Nanobody design against a bacterial RelE/ParE family toxin

An arginine held by a pair of the binder's acidic side chains is the landmark of this site at the outset. It projects from a helix of the target, a bacterial RelE/ParE family toxin from a type II toxin-antitoxin system, and the binder is a nanobody (VHH). All structures and outcomes here are computed, so the verdicts reflect predicted interface scores and not measured affinities.

Target sequence: MEVRLHPLARSELARAPMGERRAIANAIDKLAVSGAQLAYSHSSAVQGASGLRELRPRAGRSPWRAFYRRAGEMLVVAAIGPEAQADPRGFRRAVEDALARLTESSD

Starting nanobody: QLQLVETGGGLVKPGGSLRLSCVVSGFFSSIFPMAWVRQAPGKELEWVSSIDLEEGKTYYEDSVKGRFTISTDNAKNTLYLQMSSLKPEDTAVYYCARLLFSPSDANYWGQGTQVTVSS

Modelled complex:
Amino acid sequence: MEVRLHPLARSELARAPMGERRAIANAIDKLAVSGAQLAYSHSSAVQGASGLRELRPRAGRSPWRAFYRRAGEMLVVAAIGPEAQADPRGFRRAVEDALARLTESSD
Amino acid sequence: QLQLVETGGGLVKPGGSLRLSCVVSGFFSSIFPMAWVRQAPGKELEWVSSIDLEEGKTYYEDSVKGRFTISTDNAKNTLYLQMSSLKPEDTAVYYCARLLFSPSDANYWGQGTQVTVSS
């Protein structure tokens, strides 16, 4: 299944530490293979954000998350941010950013 | 899972041309840039050219600019490097690589193809 990065998520990923960029890239590759059926512990639903999922690098062992949603026949990664227990405020900001970006990027 | 296989290398005289191909197999994601990187005998790896697959934007090392052209054929999942006006200093093993947004940070490599520019 095709996976795309929102331009702002691409910028966020580019700023991640090298080891975490590799981990997130590997997780995106798994998402591309499995599509919308990617299971826990590699993906989980985001509570209170209909349709939004968090991609979990290293099966959740990374403190980083990629937030994505299906858009037609594609999956769009809309934000990169921290996992909720590591940084609850950063997590909420990343979820809000992802939802806003997904709403505004309906081309 | 992602595999990169380079072909098209060979022996060519100065001023000649070659077209390198890199066939990408396995799953594919257009998020990450693809690149050509070379290593001359006894030298370090040198980034040559890269392409942003989402926007098609191309980048070149100064010494090859105007002589080399990177391109893709999405229908064939193939990356190309068209090399023209070849010089002896272009002699190297040429690798196809997938970058992680830095010329020095790649997570997939091919096995390389030899290009020799000699009289």

Numbering is sequential along each chain, with no antibody scheme. The landmark is target Arg10, which pairs with Asp52 and Glu54 in the nanobody's CDR2 loop. CDR1 lies against the target's first strand and the helix bearing Ile28 and Asp29, while CDR3 reaches target Leu13, Arg21 and Arg22. Each trial edits the running best, initially the starting design, and is judged against it.

Trial 1. F101K replaces the CDR3 phenylalanine that rests against target Arg10, Leu13 and Ala14. The predicted effect is strongly negative, and Phe101 stays. The variant has no reliable pose, plausibly because lysine removes a broad nonpolar surface and brings positive charge close to the target's arginines.

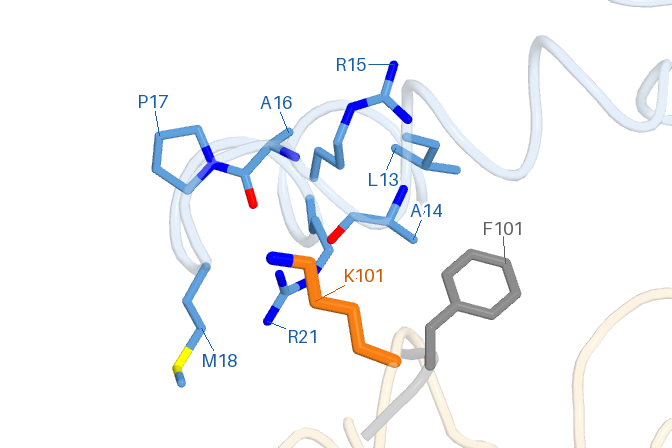
F101K laid onto the earlier pose near target Leu13, Ala14 and Arg21, with the old side chain gray, the new one orange and target residues blue. Only one of the repeated predictions is pictured each time, with dashes for its possible hydrogen bonds; some don't hold up in repeat predictions, and the text doesn't count them.

Trial 2. A106E changes a CDR3 alanine whose backbone hydrogen-bonds to target Arg22. By the model, the variant is far less likely to bind, and it is dropped. It cannot be placed with confidence. An acid near arginine looks attractive, but a backbone contact does not guarantee that the side chain points toward the charge.

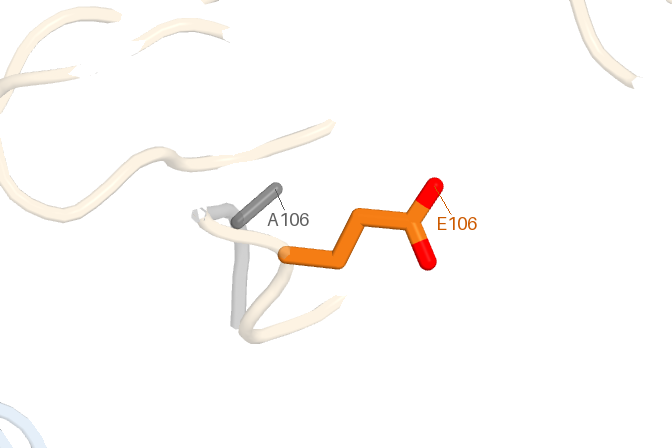
The A106E edit, with no target residue near enough to draw.

Trial 3. F32V/D52S/F101L spans all three loops. Phe32 contacts target Leu13, Ala25 and Ile28, Asp52 pairs with Arg10, and Phe101 covers Arg10, Leu13 and Ala14. The combination is far inferior by the score and is discarded. No dependable pose emerges. Shrinking both rings while removing a salt bridge probably costs too much, though the individual costs cannot be separated.

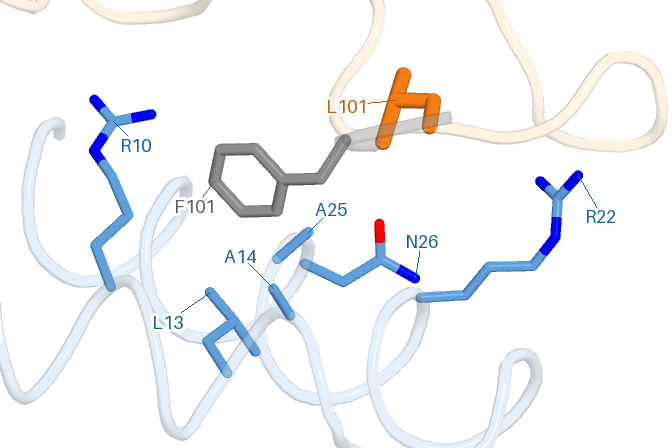
F101L laid onto the earlier pose, with target Arg10, Leu13, Ala14 and Ala25.

Trial 4. R98K/L100D alters CDR3, where Arg98 forms a salt bridge with target Asp29, and Leu100 leans on Arg22 while its backbone bonds to Arg21. The predicted effect is sharply negative, so neither edit is kept. The binder's placement becomes uncertain. Lysine may not reproduce arginine's reach, and aspartate lacks leucine's surface for packing along an arginine side chain.

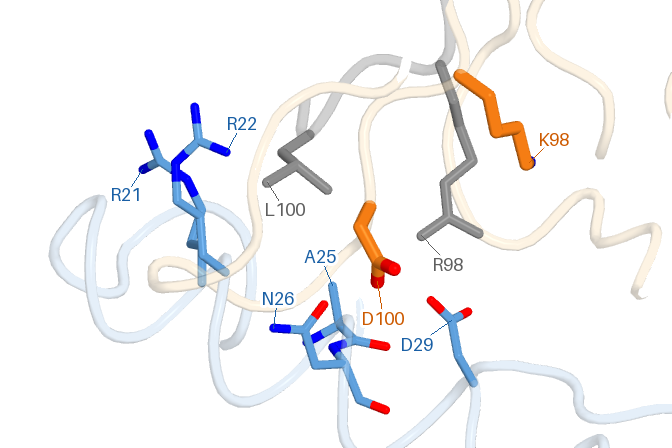
R98K/L100D laid onto the earlier pose, beside target Arg21, Arg22 and Asp29.

Trial 5. D52S/N107D/Y108E removes a CDR2 acid paired with target Arg10 and adds acids to CDR3. There Asn107 grazes target Arg22, Ala25 and Asn26, and Tyr108 brushes Asp29. This design is much less likely to bind, by the model, and is set aside. Without a trustworthy pose, the lost salt bridge and repulsion between binder Glu108 and target Asp29 remain only candidate explanations.

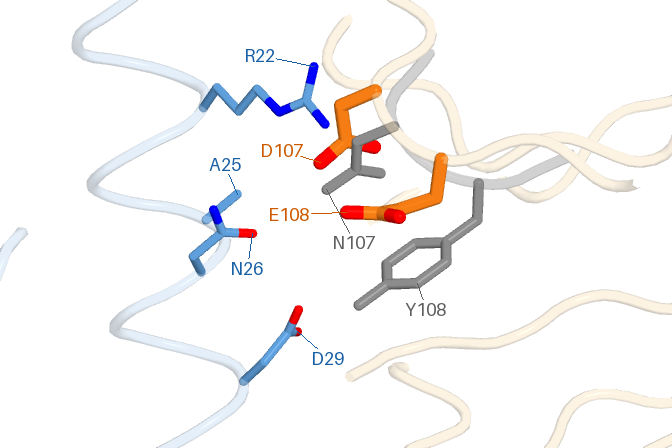
N107D/Y108E with target Arg22, Ala25, Asn26 and Asp29.

Trial 6. I31W/R98N/A106W introduces tryptophans in CDR1 and CDR3 and removes the partner of target Asp29. Ile31 lies on target Val3, Arg4 and Leu5 and bonds through its backbone to Arg10, as Ala106 does to Arg22. By the score the result is far inferior, and the starting design stands. The model finds no convincing arrangement, perhaps because of crowding, the missing salt bridge, or both.

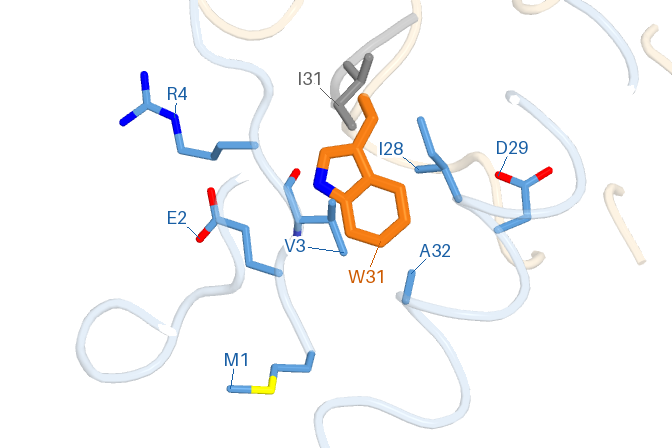
I31W laid onto the earlier pose, near target Val3, Arg4, Ile28 and Ala32.

Trial 7. E54S/N107D replaces the other CDR2 acid paired with target Arg10, along with the CDR3 asparagine that skims Arg22, Ala25 and Asn26. The predicted effect is positive, and both edits enter the running best. Ser54 only brushes Arg10, Asp107 keeps the same light contacts, and binder Ile31 loses its backbone bond to Arg10. These contacts do not explain the gain, although an acid near target Arg22 may be electrostatically favorable.

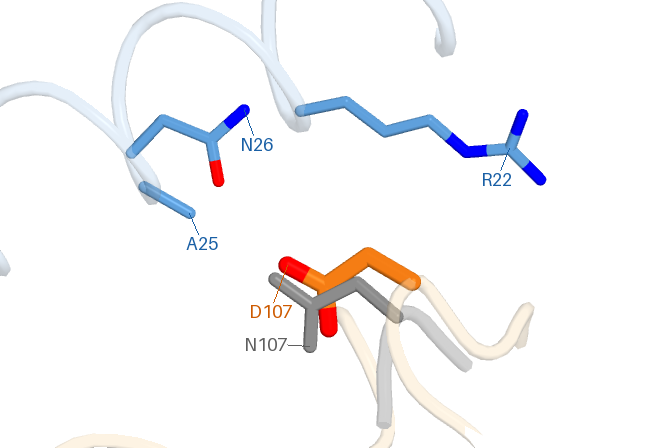
N107D beside target Arg22, Ala25 and Asn26.

Trial 8. S102W puts a large ring at a CDR3 position where serine makes no consistent target contact. The model rates the variant far less likely to bind, and Ser102 remains. No clear pose survives. A position without contacts need not have spare room, and tryptophan may distort the loop beside binder Phe101.

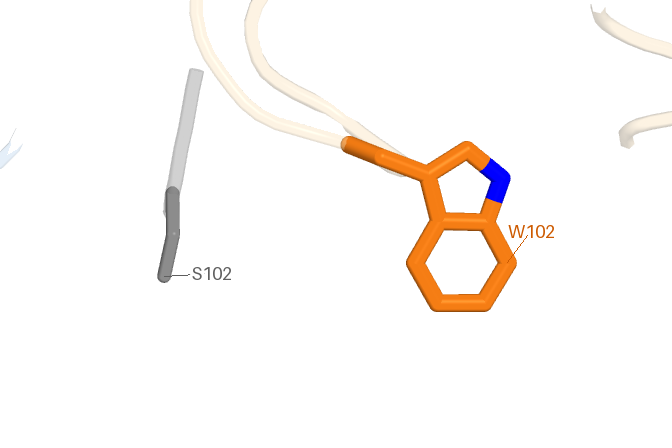
S102W laid onto the earlier pose, with no target residue close enough to show.

Trial 9. I31A/E55L/A106I makes an edit in each loop. Ile31 now rests on target Val3 and Leu5, Glu55 just reaches Arg10, and the Ala106 backbone bonds to Arg22. The design is superior by the score, and all three edits carry forward. Ala31 retains the Val3 contact, Leu55 packs against Arg10, and Ile106 preserves the backbone bond. Binder Phe27 gains packing on target Val33, while Asp105 loses its Met18 contact and Arg22 salt bridge. Leucine may suit the aliphatic stem of Arg10, but its contribution is not isolated.

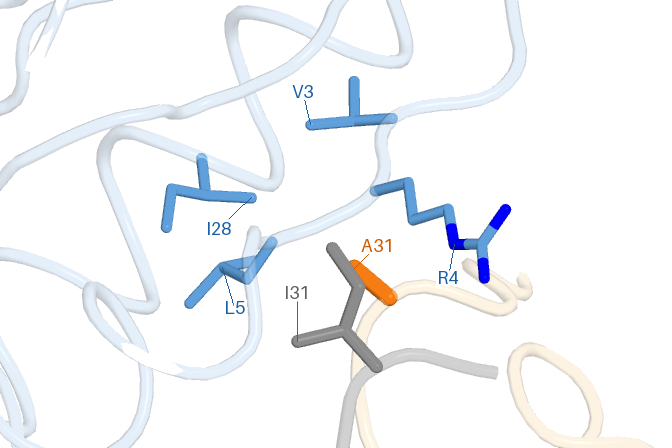
I31A with target Val3, Arg4, Leu5 and Ile28.

Trial 10. F27Y/F101Y adds hydroxyls to CDR1 Phe27, which touches target Ala32 and Val33, and CDR3 Phe101, now against Leu5, Arg10 and Leu13. The predicted effect is negative, and both phenylalanines stay. Tyr27 has no stable contact, and Tyr101 keeps Arg10 but trades the leucines for Ala14. CDR1 gains hydrogen bonds as CDR3 loses contacts with target Arg22 and Ala25. Either hydroxyl may be poorly suited to its nonpolar surroundings.

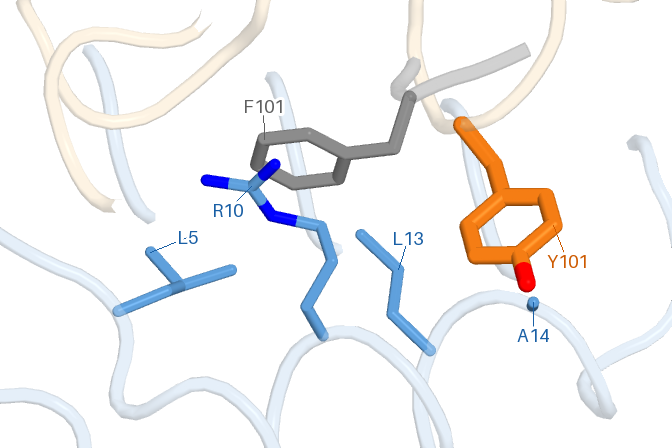
F101Y among target Leu5, Arg10, Leu13 and Ala14.

Trial 11. S30T/F101Y combines the same edit at the Leu5, Arg10 and Leu13 patch with a change to CDR1 Ser30, which lightly touches target Glu2 and Val3. It proves inferior by the score and is not retained. Thr30 hydrogen-bonds to Glu2, but Tyr101 again leaves the leucines, and CDR3 again loses packing on Arg22 and Ala25. The repetition points toward tyrosine, though it is not tested alone.

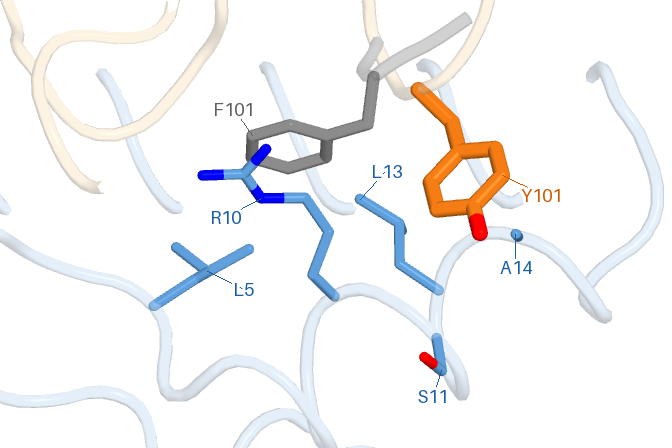
F101Y with target Leu5, Arg10, Ser11, Leu13 and Ala14.

Trial 12. S29I replaces a CDR1 serine in glancing contact with target Asp29 and Ala32. By the model, this variant is far more likely to bind, and it becomes the running best. Ile29 itself makes no persistent contact, but the pose shifts and binder Phe28 settles onto target Met1, Glu2 and Ala32. Binder Phe27 gives up Val33, and Leu100 loses packing on Arg21 and Ala25. The benefit seems indirect, perhaps because the branched side chain favors a loop shape that presents Phe28.

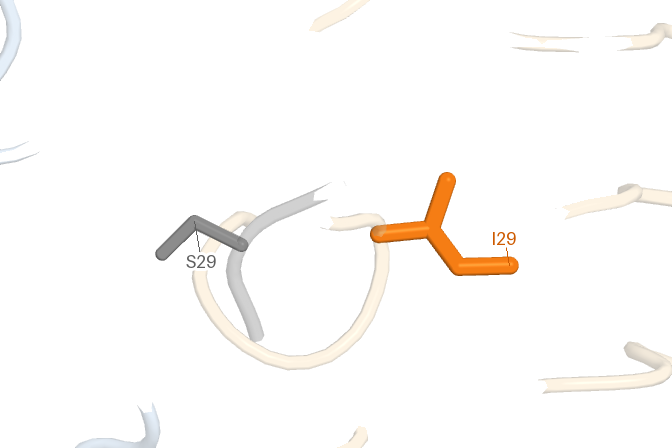
S29I with the old binder laid onto the new pose and no target residue near enough to draw.

Trial 13. S54K changes the CDR2 serine that now sits against target Arg10. The predicted effect is heavily negative, so serine is kept. The complex has no well-defined pose. A long, positive side chain probably repels or crowds Arg10, which could also disturb its pairing with binder Asp52.

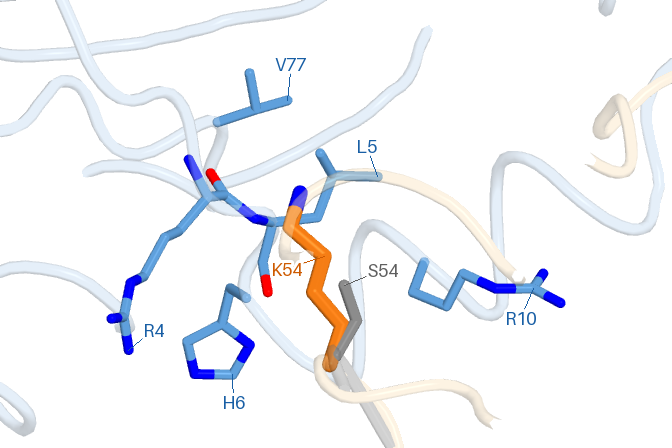
S54K laid onto the earlier pose, near target Arg4, Leu5, His6 and Arg10.

Trial 14. D107M swaps the CDR3 aspartate at the fringe of target Arg22 and Ala25 for methionine. The variant is far inferior by the score, and Asp107 stays. No pose can be trusted. Such light contacts hardly explain so large a change, but this position may prefer a short polar residue, particularly an acid near Arg22.

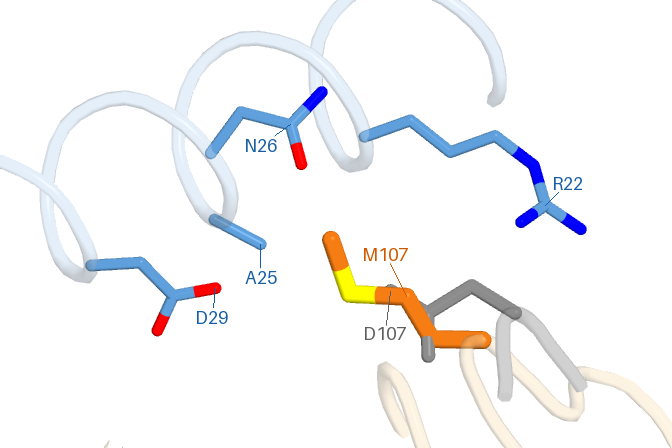
D107M with target Arg22, Ala25, Asn26 and Asp29.

Trial 15. S30N lengthens the CDR1 serine, which now hydrogen-bonds to target Glu2 and the backbone of Val3. The model makes this design less likely to bind, leaving the running best unchanged. Asn30 keeps a bond to Glu2 and touches Arg4 but loses the bond to Val3. Serine's short reach probably fits the strand's backbone better.

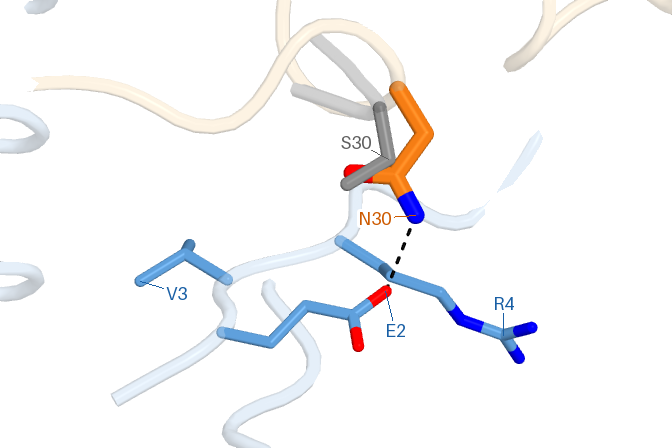
S30N beside target Glu2, Val3 and Arg4.

Trial 16. S30T/F101Y/S102D edits CDR1 and CDR3. Ser30 bonds to target Glu2 and Val3, and Ser102 now bonds to Arg21. Phe101 contacts Arg10, Leu13, Arg21 and Ala25, with a backbone bond to Arg10. The predicted effect is large and negative, and none of the edits is kept. Thr30 holds Glu2 but loses Val3, Tyr101 packs only against Ala14, and Asp102 forms no lasting contact. Binder Pro33 gains contact with Arg10 as Leu55 loses it, and Leu100 loses its bond to Arg21. CDR3 seems to become unseated despite the added complementary charge.

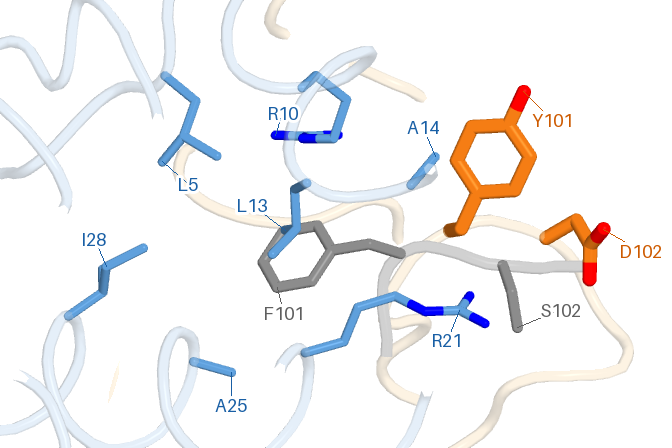
F101Y/S102D with target Arg10, Leu13, Ala14, Arg21 and Ala25.

Trial 17. S30W/F32T redistributes bulk in CDR1, where Ser30 bonds to target Glu2 and Val3, and Phe32 covers Ala25 and Ile28. By the score the pair is far inferior, and it is rejected. The model cannot settle on a placement. Tryptophan may crowd the strand, while threonine may leave the nonpolar helix face uncovered.

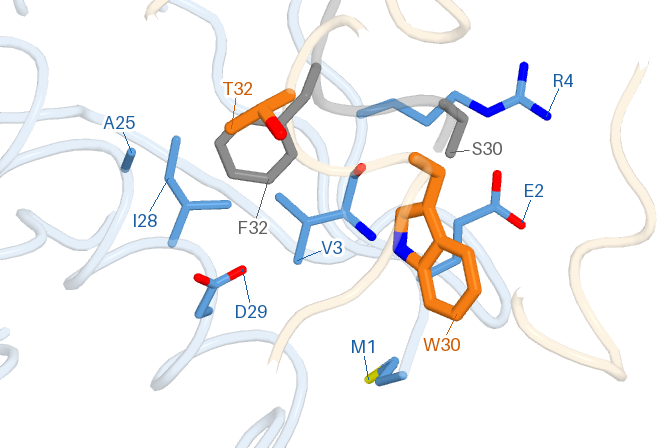
S30W/F32T near target Glu2, Val3, Ala25 and Ile28.

Trial 18. F27V shrinks a CDR1 phenylalanine that now only grazes target Asp29. Binding is far less likely, by the model, and Phe27 is retained. Val27 packs against Asp29, and binder Ser30, Ala31 and Pro33 gain contacts. However, Phe28 leaves target Ala32, Ser54 leaves Arg10, and Leu100 loses its bond to Arg21. The ring may therefore support the loop's shape and, through it, the wider pose.

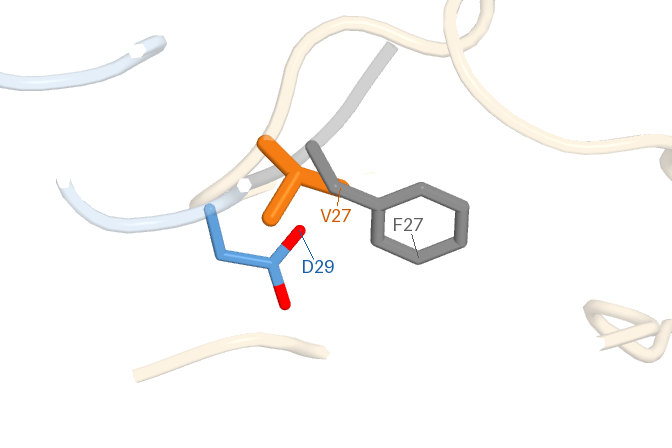
F27V next to target Asp29.

Trial 19. F28N replaces the CDR1 ring lying across target Met1, Glu2 and Ala32 with a small amide. The predicted effect is strongly negative, and Phe28 stays. Asn28 touches Glu2 and bonds to the Val3 backbone but loses Met1 and Ala32. Despite other new CDR1 contacts, binder Ser30 loses its Glu2 bond, and Ser54 and Leu55 no longer pack against Arg10. The new polar contacts apparently cannot replace the ring's packing.

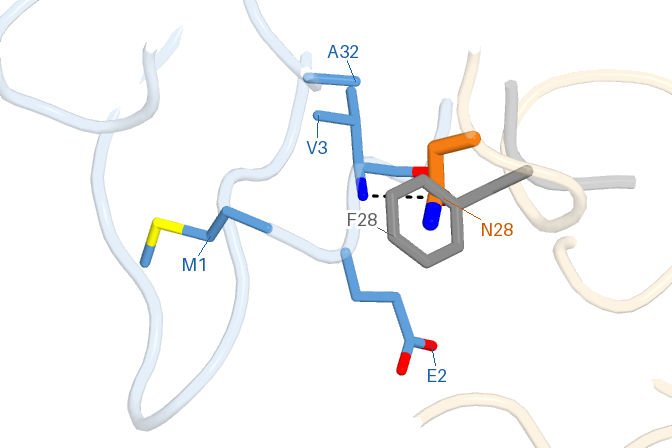
F28N with target Met1, Glu2, Val3 and Ala32.

The overall best is the design from trial 12, carrying S29I/I31A/E54S/E55L/A106I/N107D. It is far superior to the start by the score, and its interface is predicted with confidence.

Final nanobody: QLQLVETGGGLVKPGGSLRLSCVVSGFFISAFPMAWVRQAPGKELEWVSSIDLSLGKTYYEDSVKGRFTISTDNAKNTLYLQMSSLKPEDTAVYYCARLLFSPSDIDYWGQGTQVTVSS

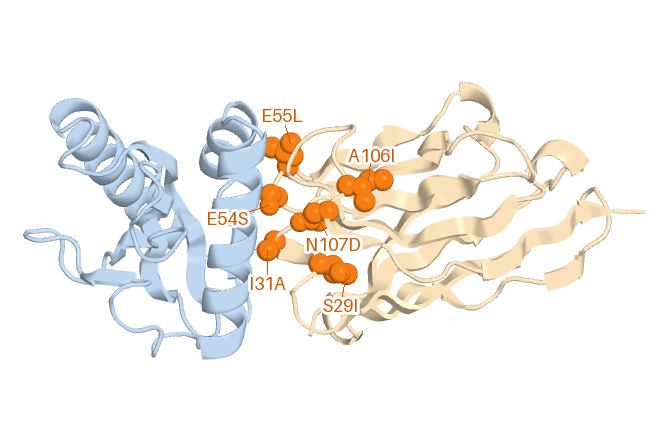
The whole final complex, with the target pale blue, the binder pale orange and side chains that differ from the start as orange spheres.

The predictions favor a binder that surrounds target Arg10 with mixed chemistry: an acid at binder position 52, a small neutral residue at 54, leucine at 55 and phenylalanine at 101, whose ring also reaches target Leu13, Arg21 and Ala25. Elsewhere in CDR3, Arg98 pairs with target Asp29, while Ser102, Asp105 and the Leu100 backbone hold target Arg21. Leu100 also packs against target Arg22, and aspartate is favored nearby at binder position 107.

In CDR1, the model favors Phe28 over target Met1, Glu2 and Ala32, Ser30 bonding to the first strand, and Phe32 against target Ala25 and Ile28. Binder Phe27 and Ile29 matter despite little direct contact, probably by shaping the loop. The preferences at positions 32, 52, 55, 98 and 100 are less certain because they come from combined edits, and Asp105 is supported by its contacts alone.

The predictions argue against lysine near target Arg10, shrinking the binder's interface phenylalanines or making them polar, and enlarging Ser30 or Ser102. Even on this arginine-rich surface, they favor acids only at particular positions, with the aromatic packing left intact.